An arginine on a strand of the target, a pterin-binding domain-containing protein from Aquificaceae, stood out at the binding site, offering both a positive charge and a long stem for nonpolar contact. All structures and binding effects described here were predicted by computation, and none was measured.

Target sequence: MIEEKDLKEGKEFLILGYESENNPVVQKLKSMGLKEGKRVRILMKNGRVYLLKVDNTRIVIDKNLFQLLKKEVH

Starting antibody Fv: VH: EVQLQQSGAELVRAGSSVKMSCKASGYSFTNDIMNWVKQRPGQGLEWIGYILVNYGIAKYNEKFKGKTTLTVDKSSSTAYMQLRSLTSEDSAVYFCARDDLTRLGFAMEYWGQGTTLTVSS VL: DISMTQGTSSLSARLGDRVTISCRASQDIDKSVNWYQQKPDGTVSLLIYYASNLHSGVPSRFSGSGSGTDYSLTISTLEQEDIATYFCQQHFREPLTFGGGTKLEIK

The predicted pose of the binder on its target:
Amino acid sequence: MIEEKDLKEGKEFLILGYESENNPVVQKLKSMGLKEGKRVRILMKNGRVYLLKVDNTRIVIDKNLFQLLKKEVH
Amino acid sequence: EVQLQQSGAELVRAGSSVKMSCKASGYSFTNDIMNWVKQRPGQGLEWIGYILVNYGIAKYNEKFKGKTTLTVDKSSSTAYMQLRSLTSEDSAVYFCARDDLTRLGFAMEYWGQGTTLTVSS
Amino acid sequence: DISMTQGTSSLSARLGDRVTISCRASQDIDKSVNWYQQKPDGTVSLLIYYASNLHSGVPSRFSGSGSGTDYSLTISTLEQEDIATYFCQQHFREPLTFGGGTKLEIK
Repeated sequence: MIEEKDLKEGKEFLILGYESENNPVVQKLKSMGLKEGKRVRILMKNGRVYLLKVDNTRIVIDKNLFQLLKKEVH
Repeated sequence: EVQLQQSGAELVRAGSSVKMSCKASGYSFTNDIMNWVKQRPGQGLEWIGYILVNYGIAKYNEKFKGKTTLTVDKSSSTAYMQLRSLTSEDSAVYFCARDDLTRLGFAMEYWGQGTTLTVSS
Repeated sequence: DISMTQGTSSLSARLGDRVTISCRASQDIDKSVNWYQQKPDGTVSLLIYYASNLHSGVPSRFSGSGSGTDYSLTISTLEQEDIATYFCQQHFREPLTFGGGTKLEIK
């Protein structure tokens, strides 16, 4: 299980999917651009909040939402 | 219309600190990244860092990380930059520049007029 | 860090000329480049974002192009108010970095 502290600012990952596809929160995250196959860079975090770059956009999500992403680390 | 009004020119002694301001108006001060940029005469532009306004979380260019502190006061829609241990190398014009998280994607869309800092011996 | 090189620091042209200003990145930046104009009074404005998109209110004589490491800003018909210094800036990776600037003057 990947700990939140192992994904530091500047790290990138590929979205492999979500823990549950039926969760309404997952559909919201996808509509914001956090879809399977997207490469994401962590720009900033402070233990509760993540600023993420995906494509040419930025998204702010909390730690709980970040943990719903299945990730492949580079 | 978005406007960024920066504080006036500063003349300060070497070794001291200075705090300059950037007041935003014409929009909601919530989805912003406020950048700070340094321009020395005869030199180009250097990115100092930015602050995620809604959360008060700053990130710095490593070059400026011991020199600079970025803060915000959301109630007055004002961003601040403090420079410490001033030397002649800190004499420059300093800009604030707004980047809207929800719009153009990583563009410093609106710039303040700049604050001139002169550091004297 | 990604360096941005504007090979020409100063450029002279006549009113009505087509002017092209170049910018080269030290690595592929996937069109993650903006162009800014600084007028003689010090005022800075965004012209072009994401390599080729014209910012609102910018005259259509300005355009941007490029990919990979090589990018350019073009003014199709130079006007008096275009006297300024032009900077490219990459946003592919932090720290954000600017080109050295190209000062455009009228002959």

Numbering ran sequentially along each chain; antibody residues are marked heavy or light, and unmarked residues belong to the target. That arginine, Arg58, began paired with heavy Asp99 and flanked by heavy Leu101 and Phe106. Heavy CDR-H2 covered Met44, Val49 and Val60, while the light chain faced Glu12, Arg41, Lys53 and Asn56. The starting design served as the first lead.

The first mutant, heavy Tyr50 to Lys with heavy Ile57 to Asp, came out far behind in the prediction. Both original residues had rested against Met44, and the mutant could not be placed reliably. Charges probably suited that nonpolar surface poorly.

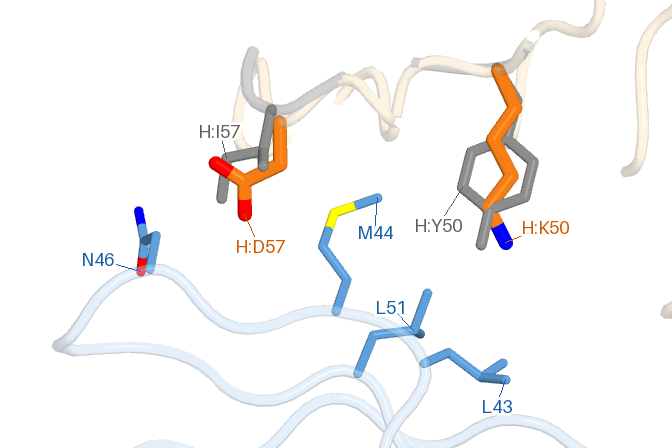
Heavy Tyr50 to Lys and Ile57 to Asp, overlaid on the earlier pose near Met44 and Asn46, with old side chains gray, new ones orange and target residues blue. The close-ups each come from a single predicted structure, whose polar contacts are dashed; the text counts only contacts that most of the models share.

Heavy Tyr50 to Asn and Leu104 to Trp, combined with light Tyr50 to Asp and Phe92 to Ser, fell behind. The heavy and light tyrosines had covered Met44 and Asn56, respectively. Losing their rings may have mattered, but the new contacts were uncertain.

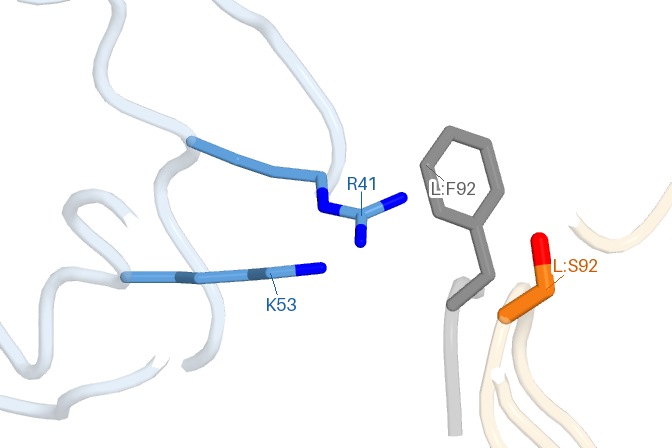
Light Phe92 to Ser beside Arg41 and Lys53.

Heavy Asp99 to Thr, Leu101 to Val and Leu104 to Gln, with light Phe92 to Trp, finished far behind. No dependable pose emerged. Threonine could not replace the salt bridge to Arg58, and valine had less reach toward it, so weaker support for this arginine was a plausible cause.

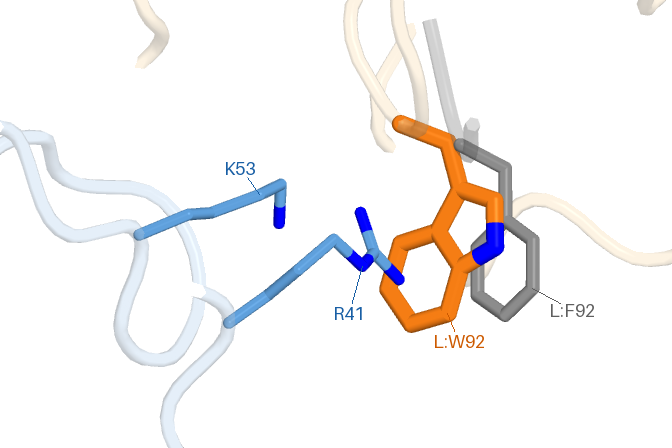
Light Phe92 to Trp beside Arg41 and Lys53.

Heavy Tyr50 to Phe and Leu52 to Val, with light Arg93 to Glu and Glu94 to Asp, also came out far behind, with an unresolved pose. The heavy substitutions trimmed side chains touching Met44. Light Arg93 had formed a salt bridge with Glu12, which a glutamate might instead have repelled.

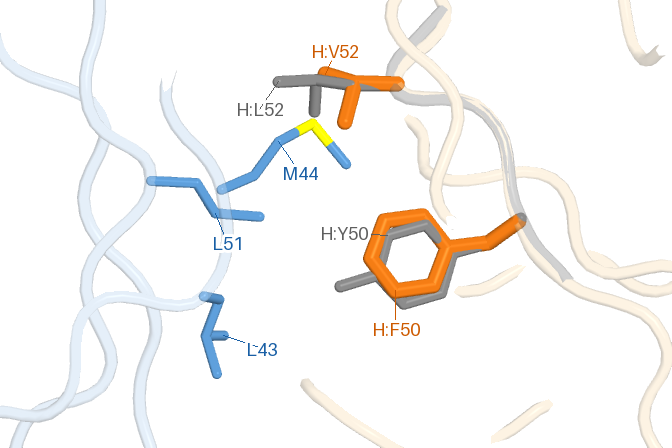
Heavy Tyr50 to Phe and Leu52 to Val, overlaid on the earlier pose near Met44 and Leu51.

Pairing heavy Phe106 to Trp with light Tyr50 to Asn left the mutant behind. Heavy Phe106 had lain against Lys53, Asn56, Thr57 and Arg58, and light Tyr50 against Asn56. Enlarging one ring and removing the other may have spoiled the fit, though the model offered no trustworthy arrangement.

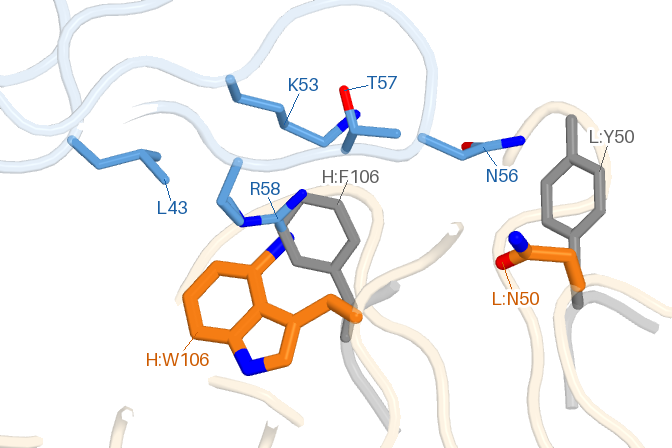
Heavy Phe106 to Trp and light Tyr50 to Asn near Lys53, Asn56 and Arg58.

Heavy Tyr50 to Arg, Ala58 to Gly and Leu101 to Arg landed far behind in the prediction. The binding geometry was uncertain, but positive charges replaced residues that had touched Met44 and Arg58, and repulsion from Arg58 may have contributed.

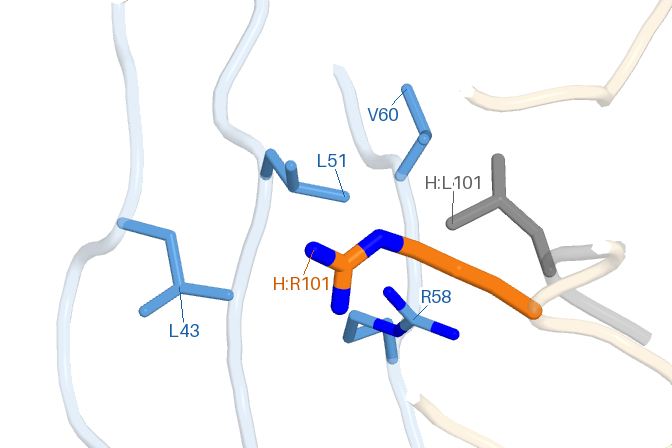
Heavy Leu101 to Arg, overlaid on the earlier pose near Arg58 and Val60.

Heavy Tyr50 to Trp and Phe106 to Leu, with light Phe92 to Leu, trailed far behind and yielded no reliable pose. The original residues had contacted Met44, the Arg58 region and the Arg41–Lys53 pair, respectively. Keeping these positions hydrophobic was apparently not enough.

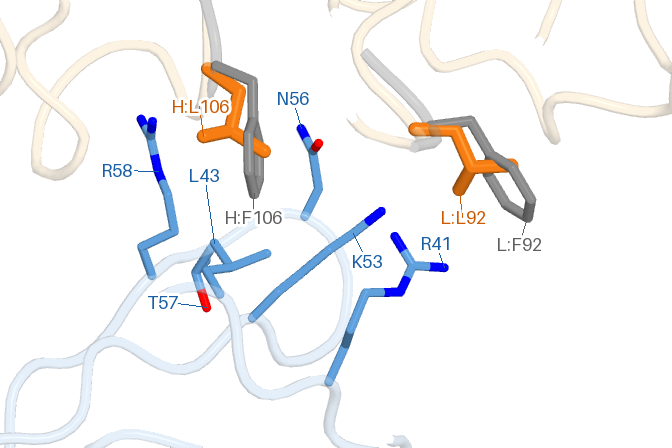
Heavy Phe106 to Leu and light Phe92 to Leu, overlaid on the earlier pose near Arg41, Lys53 and Arg58.

Heavy Phe106 to Pro with light Phe92 to Asp came out ahead and became the current lead. Proline kept contact with Asn56 and Arg58 but released Lys53 and Thr57. Light Asp92 retained the backbone hydrogen bond to Arg41 and lost the one to Lys53. These reduced contacts did not explain the gain, although a negative charge near two basic residues may have helped.

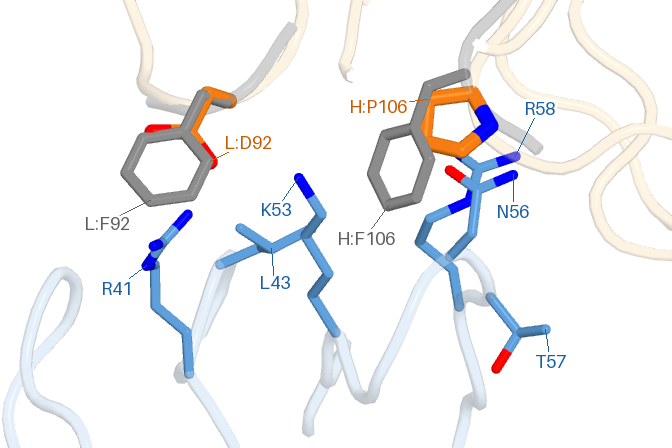
Heavy Phe106 to Pro and light Phe92 to Asp near Arg41, Lys53, Asn56 and Arg58.

Against this lead, heavy Tyr55 to Trp, Asp99 to Glu and Leu104 to Ile fell far behind and could not be positioned with confidence. Heavy Tyr55 had covered Val49 and Val60, and heavy Asp99 had paired with Arg58. Both replacements were similar in chemistry but larger, suggesting that size mattered at one or both sites.

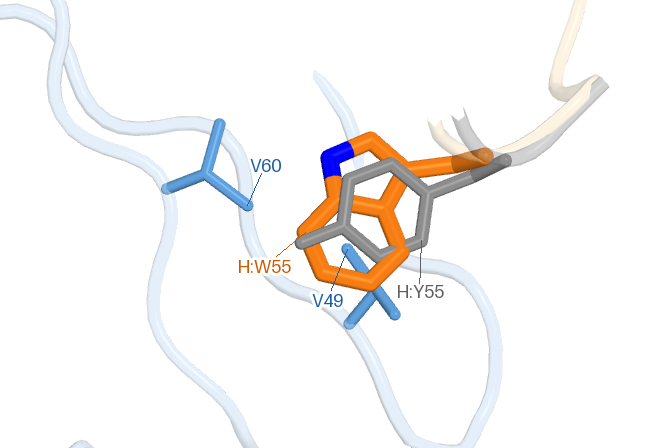
Heavy Tyr55 to Trp, overlaid on the earlier pose near Val49 and Val60.

The prediction put heavy Tyr55 to Ala, Leu101 to Pro and Leu104 to Pro far behind, without a settled pose. Alanine removed the ring over Val49 and Val60. The prolines displaced the leucine lying against Arg58 and may also have distorted CDR-H3.

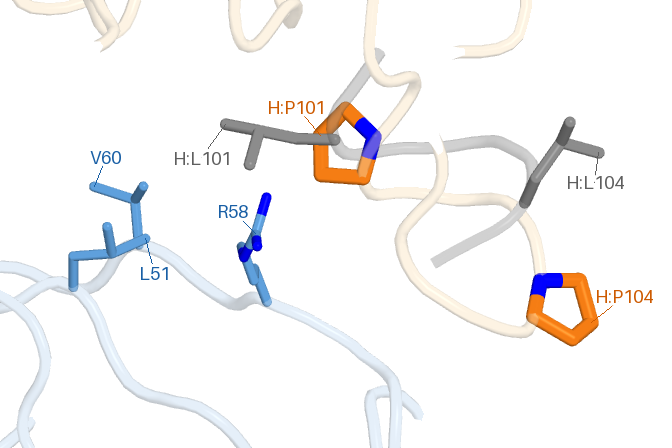
Heavy Leu101 to Pro and Leu104 to Pro near Leu51, Arg58 and Val60.

Heavy Ile57 to Met, Leu104 to Lys and Pro106 to Ile came out ahead, and all were carried forward. The flexible methionine kept the contacts with Met44, Asn46 and Val49 and also reached Lys45. Heavy Ile106 recovered Lys53 and Thr57, while heavy Lys104 had no lasting contact. Elsewhere, heavy Ile33 met Arg58, heavy Lys59 met Met44, and light Asp92 regained its backbone bond to Lys53. Broader packing probably contributed, though no substitution could be credited alone.

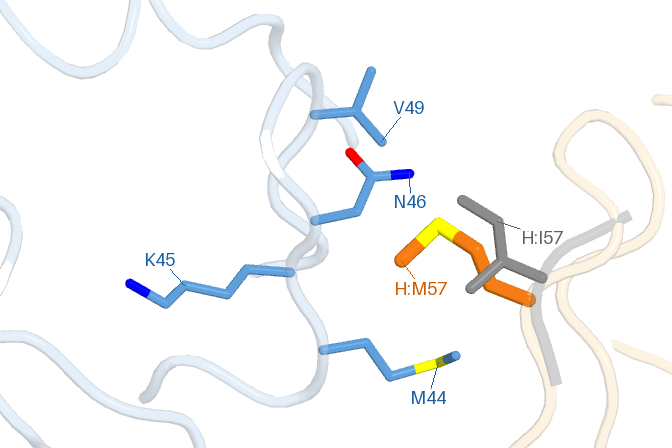
Heavy Ile57 to Met beside Met44, Lys45, Asn46 and Val49.

Heavy Gly56 to Ser and Thr102 to Tyr, with light Ser32 to Glu and Arg93 to Tyr, moved ahead and became the current lead. Heavy Ser56 stayed clear of the target. Heavy Tyr102, unlike the threonine, engaged it, bonding backbone to backbone with Arg58, resting on Ile59 and hydrogen-bonding to the Val60 backbone. Light Glu32 turned a glancing contact with Lys53 into a salt bridge and bonded to Asn56. Light Tyr93 gave up the salt bridge to Glu12 but hydrogen-bonded to both Glu12 and Arg41, removing a positive charge from beside the latter. Together these changes apparently outweighed heavy Ile106 withdrawing from Lys53, Asn56 and Thr57.

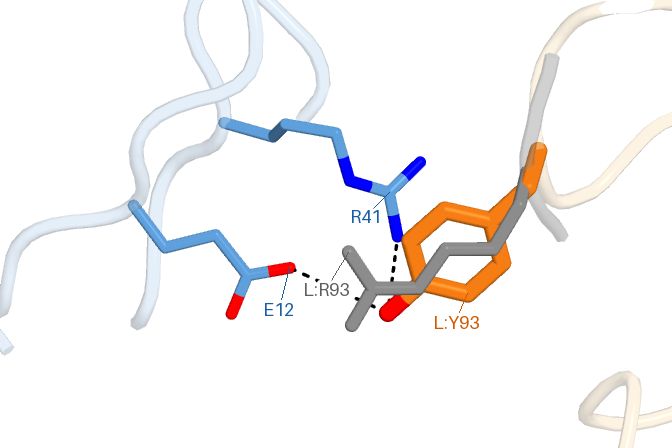
Light Arg93 to Tyr beside Glu12 and Arg41.

Heavy Tyr50 to Trp and Tyr55 to Ser, with light Glu32 to Leu and Asp92 to Gly, came out far behind, leaving the pose undetermined. In the current lead, both light-chain acids formed salt bridges with Lys53, and light Asp92 also paired with Arg41. Removing them while altering the rings over Met44, Leu51, Val49 and Val60 probably weakened both regions.

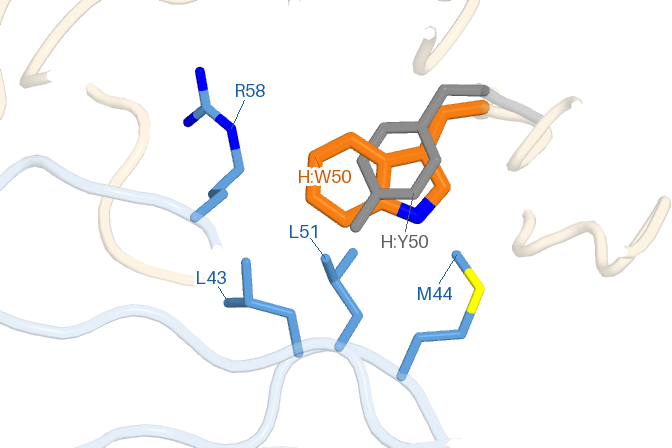
Heavy Tyr50 to Trp near Met44, Leu51 and Arg58.

Heavy Arg103 to Ile with Met108 to Leu finished behind. The arginine had only grazed Asn56 and Thr57, and neither replacement held the target. Heavy Ile106 gained contacts, but heavy Tyr102 lost its backbone bond to Arg58 and heavy Tyr50 left Leu51, suggesting an indirect effect through the shape of CDR-H3.

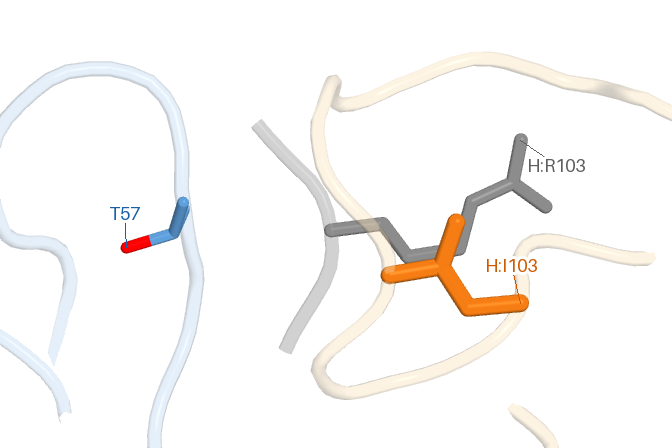
Heavy Arg103 to Ile near Thr57.

Heavy Asn31 to Gly, Asp100 to Glu and Ala107 to Arg came out about level, so the current lead was kept. None of these positions gripped the target before or after. New contacts, including heavy Tyr102 with Met32, may have offset the hydrogen bonds that light Asp30 and Glu32 lost to Asn56.

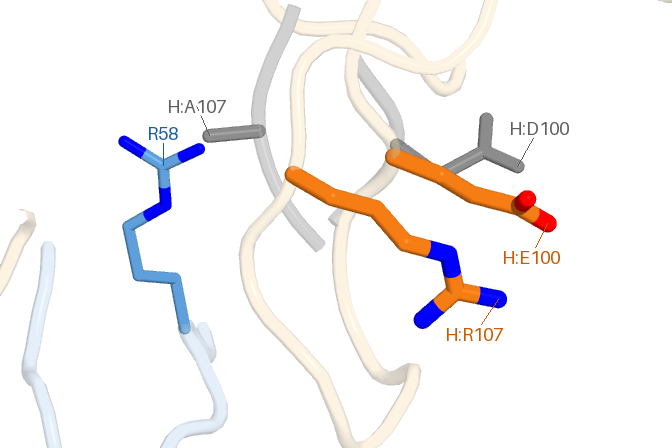
Heavy Ala107 to Arg and Asp100 to Glu near Arg58.

The prediction was likewise about even for heavy Ile33 to Leu with Ala107 to Arg, and neither was retained. Heavy residue 33 shifted from Arg58 to Leu51. Heavy Arg107 lay against Arg58, adding contact but bringing like charges together. Heavy Tyr102 reached Met32 while light-chain bonds to Asn56 were lost, so gains and losses seemed to cancel.

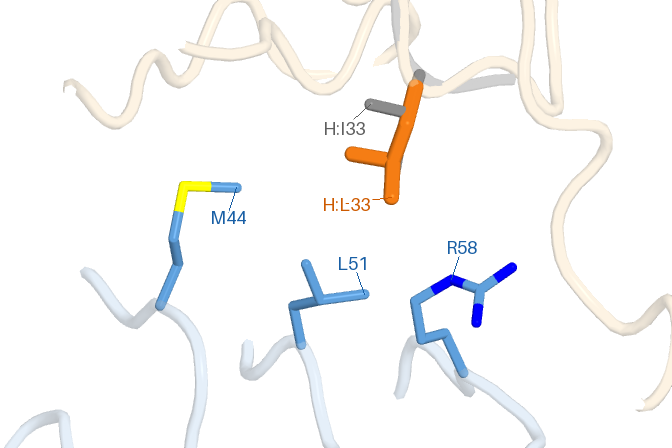
Heavy Ile33 to Leu near Met44, Leu51 and Arg58.

Heavy Tyr50 to Pro and Tyr102 to Gln, with light Tyr93 to Phe, came out behind. Proline left Leu51 and only brushed Met44, and glutamine kept none of the tyrosine's contacts along Arg58, Ile59 and Val60. Light Phe93 still rested on Arg41 but lacked the hydroxyl for bonding to it and Glu12. A salt bridge gained between heavy Lys59 and Glu9 apparently did not compensate.

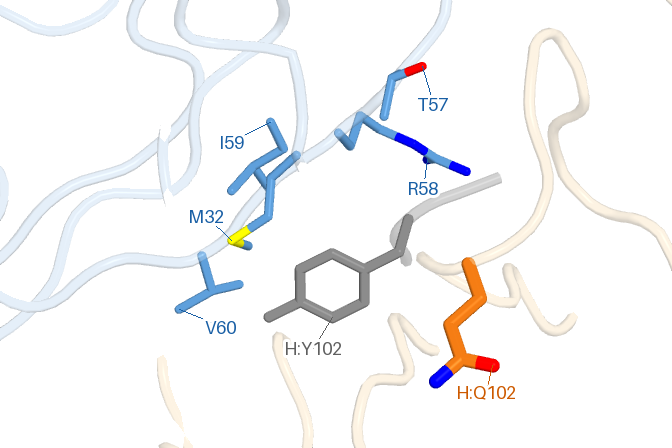
Heavy Tyr102 to Gln near Arg58, Ile59 and Val60.

The current lead was therefore the best design overall, far ahead of the start in the prediction and with a confidently modelled interface. It carried heavy Ser56, Met57, Tyr102, Lys104 and Ile106, and light Glu32, Asp92 and Tyr93.

Final antibody Fv: VH: EVQLQQSGAELVRAGSSVKMSCKASGYSFTNDIMNWVKQRPGQGLEWIGYILVNYSMAKYNEKFKGKTTLTVDKSSSTAYMQLRSLTSEDSAVYFCARDDLYRKGIAMEYWGQGTTLTVSS VL: DISMTQGTSSLSARLGDRVTISCRASQDIDKEVNWYQQKPDGTVSLLIYYASNLHSGVPSRFSGSGSGTDYSLTISTLEQEDIATYFCQQHDYEPLTFGGGTKLEIK

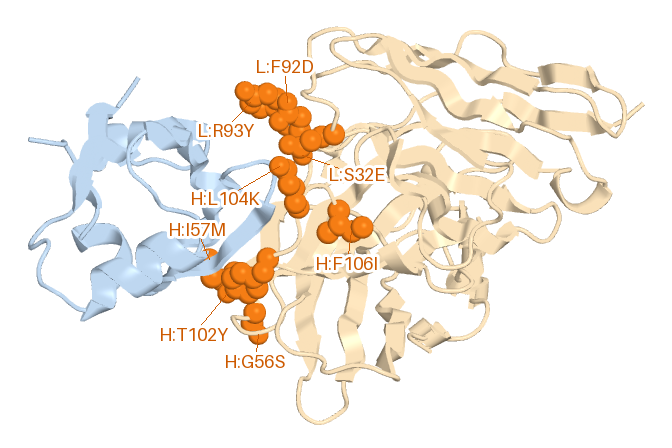
The final complex, with the target pale blue, the binder pale orange and side chains that differ from the start shown as orange spheres.

Although substitutions were never tested singly, the predictions favored a consistent pattern. Arg58 was best served by an aspartate at heavy 99, aliphatic side chains at heavy 33 and 101, and a tyrosine at heavy 102 running along its strand. The nonpolar patch of Met44, Val49, Leu51 and Val60 suited tyrosines at heavy 50 and 55, leucine at heavy 52 and methionine at heavy 57. Arg41 and Lys53 favored acids at light 32 and 92, with a neutral, hydrogen-bonding tyrosine at light 93 between Arg41 and Glu12. Asn56 took hydrogen bonds from light Asp30, Glu32 and Tyr50. The predictions argued against placing charges over Met44, removing or lengthening the acid paired with Arg58, and replacing heavy Tyr50, Tyr55 or Leu101, since every mutant that included such a change came out behind.